# Mutational analysis of a nanobody designed against ArsD

The nanobody covered a surface of helices and adjoining loops on the bacterial arsenical resistance operon transcriptional repressor ArsD, where aromatic and aliphatic side chains lay among polar and basic ones. All structures and outcomes were computed, so every statement about binding reflects a prediction rather than a measurement.

Target sequence: MKIEFYEPAMCCTTGLCGPSVDERLVRLNEDLRRLQAEEPGITVERYAINQRPFKFRDNADVYKLVTANGKKILPVTTVDGKVVKTRNYPSYDEMRAELDRGTHES

Starting nanobody: QVQLQESGGGLVQAGGSLRLSCAASGNTVRLKILGWYRQAPGKEREFVAAIFGDGGAVYADSVKGRFTISRDNAKNTVYLQMNSLKPEDTAVYYCASGFGGYWGQGTQVTVSS

A model of the two together, with the target as the first chain:
């Protein structure tokens, strides 16, 4: 199972690289660390638009969302290529629910 | 279809400034995201800046603070104001839409020491 984040511009892979810290990114990094410890088989990838711009074209649904809504649609989260959250990061509970749906689905 | 035509390139001394323009025409949905990329000889094409339909801008770390992307909706034109130019900025600069779905022909920028 693969979680992908399509993100606004960042100075590093976590976004936690300056004296000014975005609390949503702190929570995301903590939640991702917890999820990966609980579910070692998940893959998490993060694509900042200033670092991996071509990834934003590779997912047709993400591309359409960004084209229609601009920068403010970011971040966009996909699970196995399916868009599950826009405009904000998913919470731990939201990500856990998507992972549990994937393991439940036949 | 999208057509993109860059202009404003040239030779400039280090520390100088240039303003690139990209005249865009065609499908308005595909023109909502416009950007600048550059390619130096022997290197891969790299991201420089992008501007979204809502006017939000994104910059590569190497140009942030020196370059400004803007757009004029009345002229359907996107600009790249390049200040404090360095020899390392020497490249062909390309206007692009849709994160590289459509490309202009390129305009040469040469920064001499």
């Amino acid at each position: 199972m693969k979680i992908e984040f399509y993100e606004p511009a960042m100075c590093c892979t976590t976004g936690l690289c300056g004296p000014s810290v975005d609390e949503r990114l702190v929570r995301l990094n903590e939640d991702l660390r917890r999820l990966q410890a609980e579910e070692p088989g998940i893959t998490v990838e993060r694509y900042a638009i200033n670092q991996r711009p071509f990834k934003f074209r590779d997912n047709a649904d993400v591309y359409k969302l960004v084209t229609a809504n601009g920068k403010k649609i970011l971040p966009v989260t996909t699970v196995d290529g399916k868009v599950v959250k826009t405009r904000n990061y998913p919470s731990y509970d939201e990500m856990r629910a998507e992972l549990d749906r994937g393991t439940h689905e036949s | 279809q999208v057509q993109l035509q860059e202009s404003g390139g040239g030779l400039v001394q280090a520390g100088g400034s240039l303003r690139l323009s990209c005249a865009a025409s065609g499908n308005t949905v595909r023109l909502k995201i416009l950007g600048w990329y550059r390619q130096a000889p022997g290197k891969e094409r790299e991201f420089v800046a992008a501007i979204f339909g809502d006017g939000g801008a994104v910059y590569a770390d190497s140009v942030k603070g020196r370059f400004t992307i803007s757009r004029d909706n009345a002229k359907n034109t996107v600009y790249l104001q390049m200040n404090s130019l360095k020899p390392e900025d020497t490249a062909v600069y390309y206007c692009a839409s849709g994160f590289g779905g459509y490309w202009g022909q390129g305009t040469q920028v040469t920064v001499s020491s």

Residues were numbered sequentially along each chain, without an antibody numbering scheme. Initially, binder K32 and I33 in CDR1 lay against target T67. Binder F52, A57 and V58 in CDR2 and F99 in CDR3 also met the target, as did framework residues Y37, F47 and W103. All mutations were in the binder, and each design was compared with its parent, the best design up to that point.

## Design 1: T28S/V29E/R30S/L34M

The CDR1 mutations T28S/V29E/R30S/L34M were predicted to be beneficial, and this design became the parent. E29 grazed target T67, as the valine had, while R30S removed a marginal contact with target Y63. Positions 28 and 34 had no persistent target contact before or after. The contacts did not explain the gain, and no single mutation could be credited.

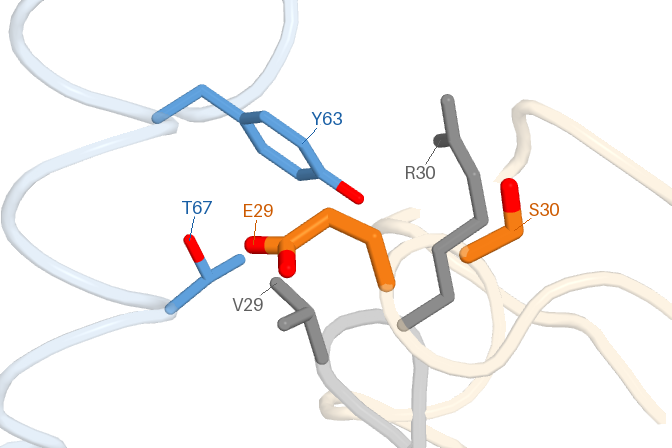
V29E and R30S near target Y63 and T67, with old side chains in gray, new ones in orange and target residues in blue. In every panel, a dashed line is a polar contact in that particular model; the text goes by what most predictions agree on, which may be fewer bonds.

## Design 2: F52Q

F52Q in CDR2 was predicted to be strongly deleterious. The phenylalanine had rested against target I49, V66, G70 and K71, whereas the mutant could not be placed reliably on the target. A polar amide was probably a poor substitute for a ring covering this largely nonpolar patch.

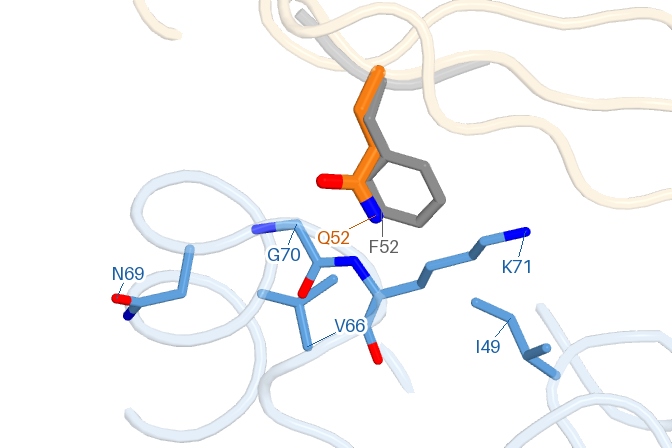
F52Q superimposed on the parent's pose, with target I49, V66, G70 and K71.

## Design 3: F52G/D54H/A57V/F99H

With F52G/D54H/A57V/F99H, predicted affinity decreased sharply, and no dependable binding mode emerged. In the parent, F99 had contacted target I49, P53, F56, Y63 and V66 and formed a backbone hydrogen bond to target R57. Binder A57 had bonded through its backbone to target K71, and D54 had skimmed target N69 and G70. Losing both phenylalanines was a plausible cause, although the effects were not separated.

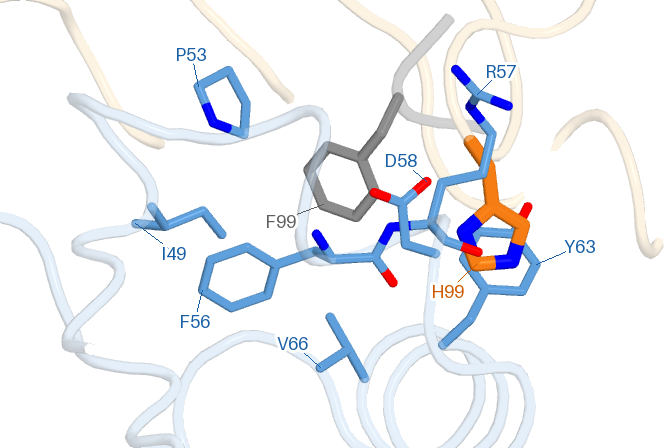
F99H overlaid on the parent's pose, among target I49, P53, F56, Y63 and V66.

## Design 4: I33L/Y59V/G98N/F99N

I33L/Y59V/G98N/F99N was expected to hurt severely. The modelled complex was too uncertain to assign new contacts. Binder I33 had lain against target V66 and T67, while Y59 had only brushed target N50, and G98 target R57 and Y63. Exchanging the extensively packed F99 ring for a small amide may have mattered most.

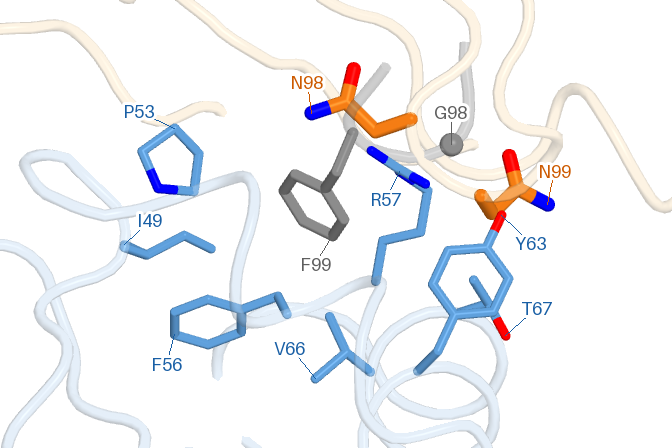
F99N and G98N placed on the parent's pose, near target P53, F56, R57 and Y63.

## Design 5: G100A

The predicted effect of G100A in CDR3 was negative. Glycine had made glancing contact with target F54 and R57, and alanine settled against that same F54, so closer packing brought no benefit. The loop may have needed a backbone conformation that glycine adopts more easily than other residues.

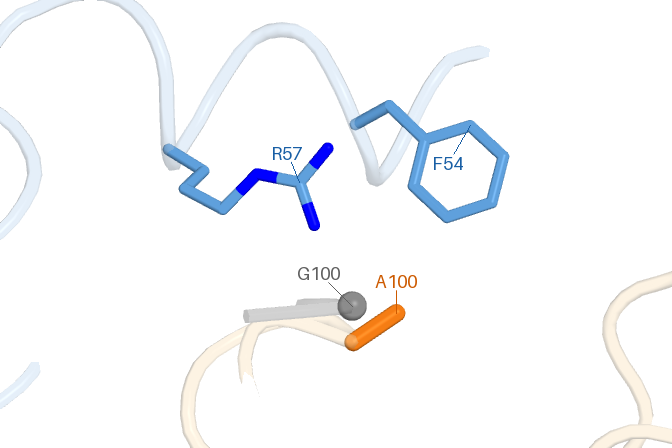
G100A beside target F54 and R57.

## Design 6: I33T/V58I

I33T/V58I was predicted to be highly damaging and left the binder's placement uncertain. Threonine introduced a hydroxyl where I33 had met target V66 and T67, and isoleucine added bulk where V58 had fitted against target I49 and N50. Either lost nonpolar contact or crowding could have been responsible.

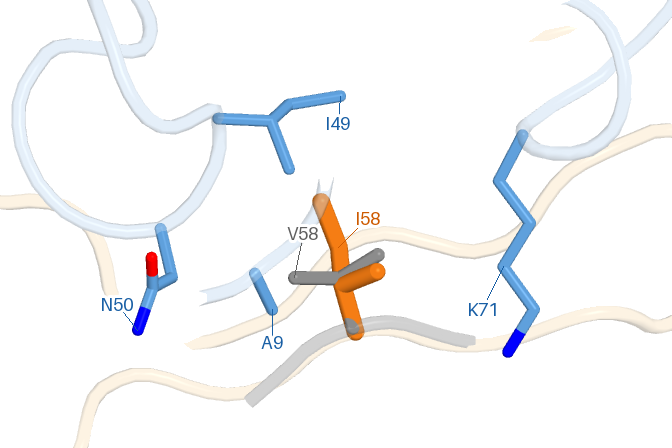
V58I with target A9, I49, N50 and K71.

## Design 7: F52H/G98A

Predicted affinity decreased greatly with F52H/G98A, for which no trustworthy pose was obtained. Histidine kept a ring at the position that had faced target I49 and V66, but a smaller and more polar one. Alanine added a methyl group where G98 had lightly touched target R57 and Y63. The result was consistent with a need for phenylalanine at position 52, without isolating it.

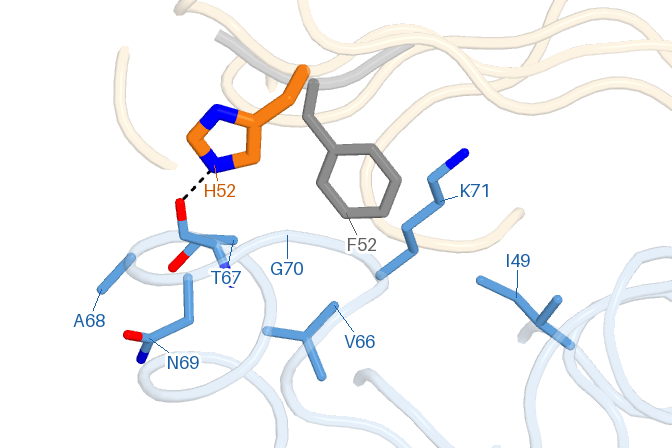
F52H near target I49, V66, G70 and K71.

## Design 8: I33Y/G101W

I33Y/G101W was predicted to be deleterious. Y33 contacted target I49 in place of V66 and T67, and W101 leaned on target R57, which the glycine had scarcely reached. That arginine also gained packing from binder F99 and a backbone hydrogen bond from binder G100. These additions did not account for the decline, which may have reflected the cost of accommodating two large rings.

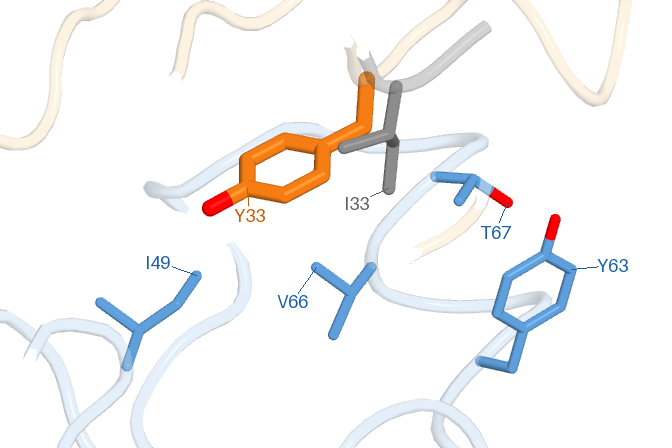
I33Y with target I49, Y63, V66 and T67.

## Design 9: K32V/F52K/G98R/G100P

K32V/F52K/G98R/G100P had a strongly negative predicted effect and yielded no reliable complex. Binder K32 had been in weak contact with target T67, and both glycines had lain near target R57. The design put a charge in place of the F52 ring and bulk and rigidity into CDR3, any of which could have disrupted the fit.

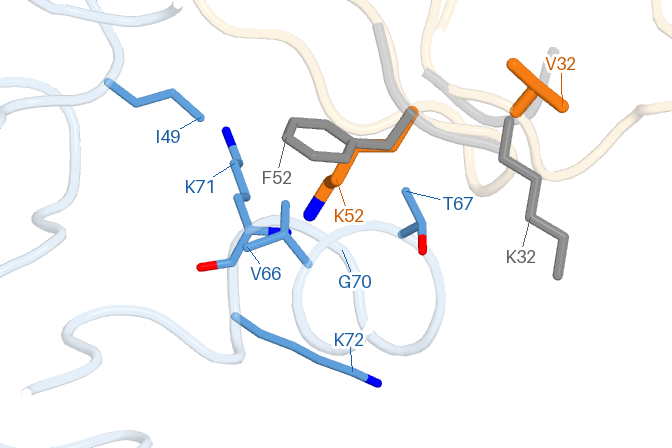
F52K and K32V superimposed on the parent's pose, with target I49, V66, T67 and K71.

## Design 10: G100Y

G100Y alone was expected to hurt greatly. Glycine had sat at the edge of target F54 and R57, but with tyrosine the binder had no well-defined position. Together with G100A, this suggested that the site had little room or backbone freedom for a side chain, even one capable of aromatic stacking.

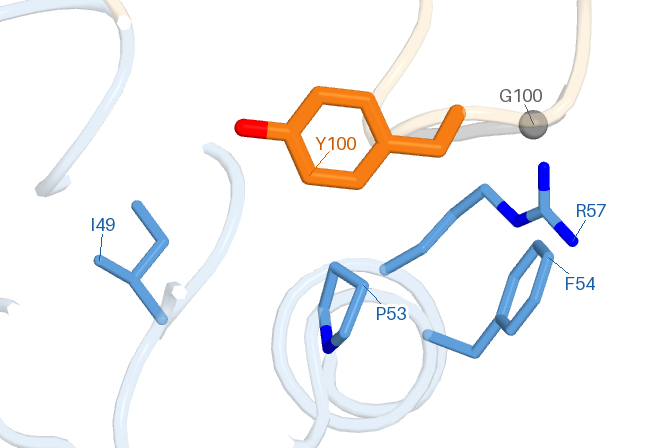
G100Y near target I49, P53, F54 and R57.

## Design 11: K32N

K32N in CDR1 was predicted to be advantageous and was carried forward. Whereas lysine had only brushed target T67, asparagine packed against it and hydrogen-bonded to its backbone. Binder I33 meanwhile lost its packing with target V66 and T67. The short amide appeared well matched to an accessible backbone group, enough to outweigh that loss.

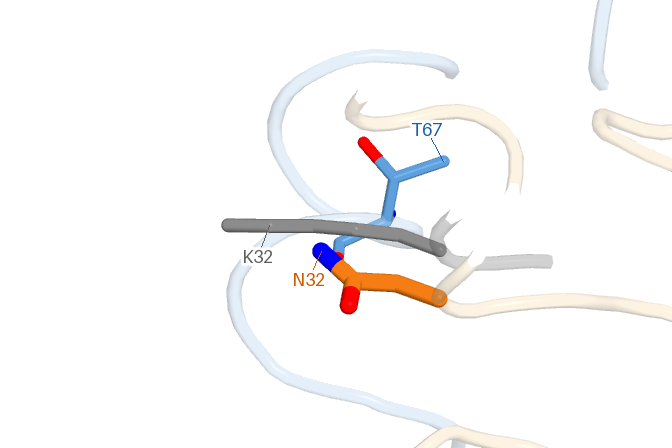
K32N beside target T67.

## Design 12: G53L/G101K

With G53L/G101K, predicted affinity increased, and this design became the parent. Position 53 in CDR2 still made no consistent target contact. K101 in CDR3 grazed target R57, as glycine had, and also target Y63. Elsewhere, binder E29 gained a hydrogen bond to target Y63, and binder Y59 and G100 gained backbone hydrogen bonds to target N50 and R57, respectively. One or both mutations may therefore have acted indirectly, by adjusting the loops.

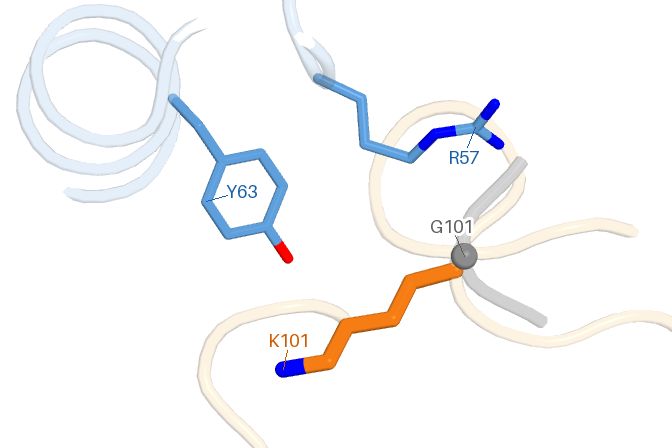
G101K with target R57 and Y63.

## Design 13: G56D/A57T

G56D/A57T in CDR2 was predicted to be neutral, and the parent was retained. D56 made fuller contact with target K71 than glycine had, but pairing these opposite charges gave no evident net gain. T57 preserved the backbone hydrogen bond to the same lysine, an interaction that requires no particular side chain.

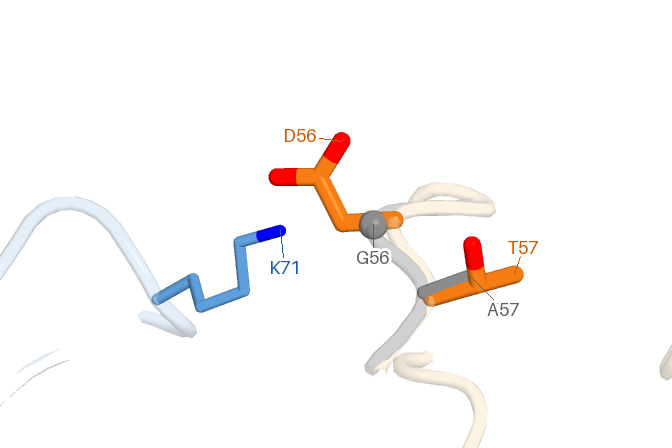
A57T and G56D beside target K71.

## Design 14: G56L/F99R

G56L/F99R was predicted to be severely damaging, and its contacts could not be modelled with confidence. Binder G56 had been only loosely associated with target K71. The likelier cause was F99R, which replaced a ring suited to the hydrophobic patch with a positive charge close to target R57.

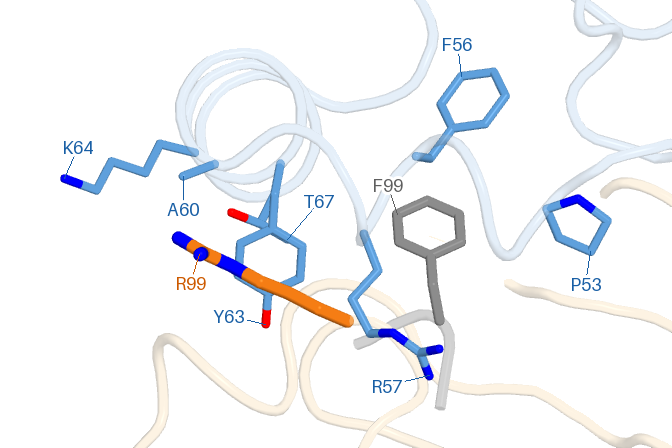
F99R overlaid on the parent's pose, near target P53, F56, R57 and Y63.

## Design 15: F52W/D54R/A57Y/G98D

For F52W/D54R/A57Y/G98D, predicted affinity decreased steeply. W52 kept the phenylalanine's contacts, reached target T67 and hydrogen-bonded to the backbone of target V66. Y57 retained the backbone bond to target K71, and D98 packed against and bonded to target Y63.

However, D54R removed a salt bridge that the current parent made with target K72. Binder E29 also lost its hold on target Y63, and binder N32 its bond to target T67. The new interactions apparently failed to repay these losses.

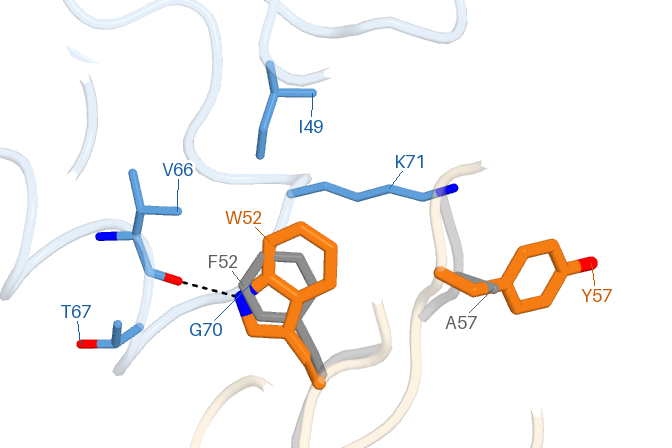
F52W and A57Y with target I49, V66, T67, G70 and K71.

## Design 16: I33M/F52S

The predicted effect of I33M/F52S was strongly negative. Serine lost contact with target I49 and V66 and hardly reached G70 and K71, while M33 only skimmed target V66, T67 and G70. Binder E29 disengaged from target Y63. The flexible methionine seemed unable to make up for the missing ring.

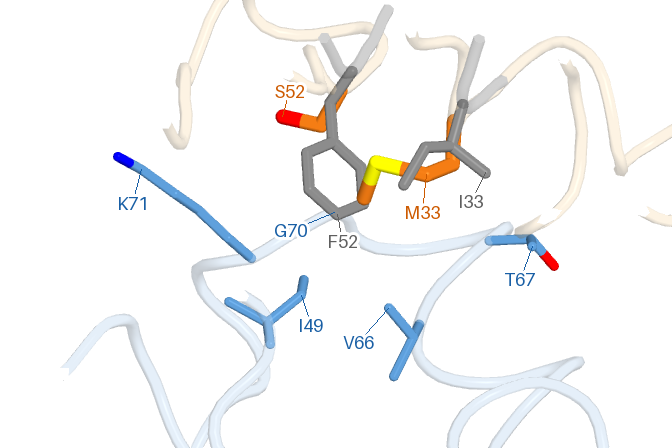
F52S and I33M near target I49, V66, T67, G70 and K71.

## Design 17: A57D/F99Y

A57D/F99Y was predicted to be highly deleterious, although both positions kept their backbone hydrogen bonds. Y99 still packed against target I49, F56 and Y63 and now also R57, but lost target P53 and V66. The hydroxyl may have shifted the ring from its nonpolar seat, though a penalty from binder D57 could not be excluded.

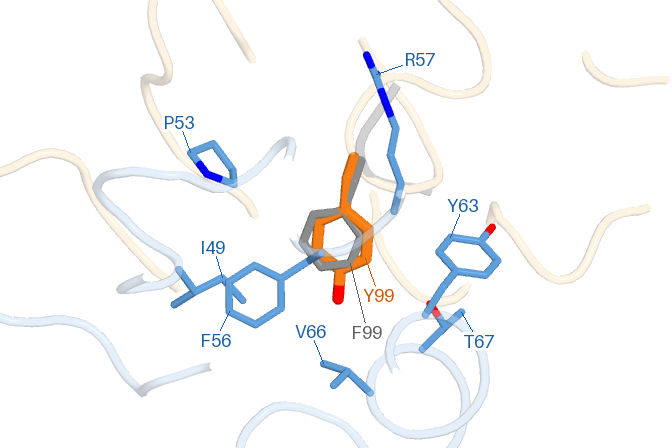
F99Y among target I49, P53, F56, R57, Y63 and V66.

## Final design and preferences of the target

Design 12 was the best overall, with predicted affinity far above that of the starting nanobody. It carried T28S/V29E/R30S/K32N/L34M/G53L/G101K.

Final sequence: QVQLQESGGGLVQAGGSLRLSCAASGNSESLNIMGWYRQAPGKEREFVAAIFLDGGAVYADSVKGRFTISRDNAKNTVYLQMNSLKPEDTAVYYCASGFGKYWGQGTQVTVSS

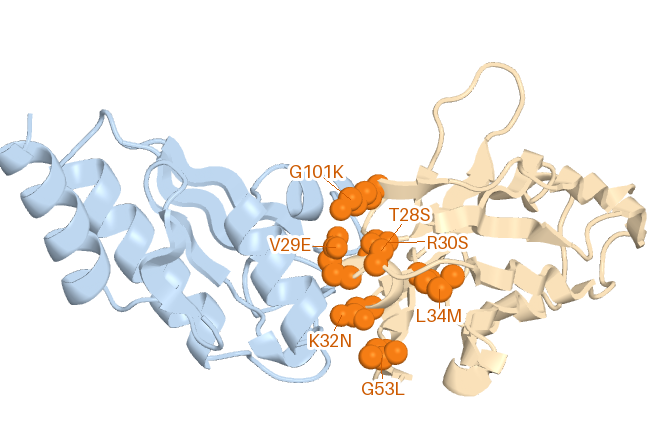
The final complex, with the target in pale blue, the binder in pale orange and side chains that differ from the start as orange spheres.

The predictions favored two binder phenylalanines at the core: F52 against target I49, V66, G70 and K71, and F99 against target I49, P53, F56, Y63 and V66. Every design replacing either fared much worse, even with another aromatic residue, although only F52Q was tested alone. Framework Y37, F47 and W103 covered target N50, P53 and F54 and were never varied.

Around this core, the models favored well-placed polar groups. The clearest case was binder N32 at the backbone of target T67, with less direct support for acidic E29 and D54 facing target Y63 and K72. Binder A57, Y59, F99 and G100 contributed backbone hydrogen bonds.

The predictions argued against small, polar or charged replacements for the two phenylalanines, against giving up glycine at position 100, and against bulky additions that gained contacts while displacing existing ones.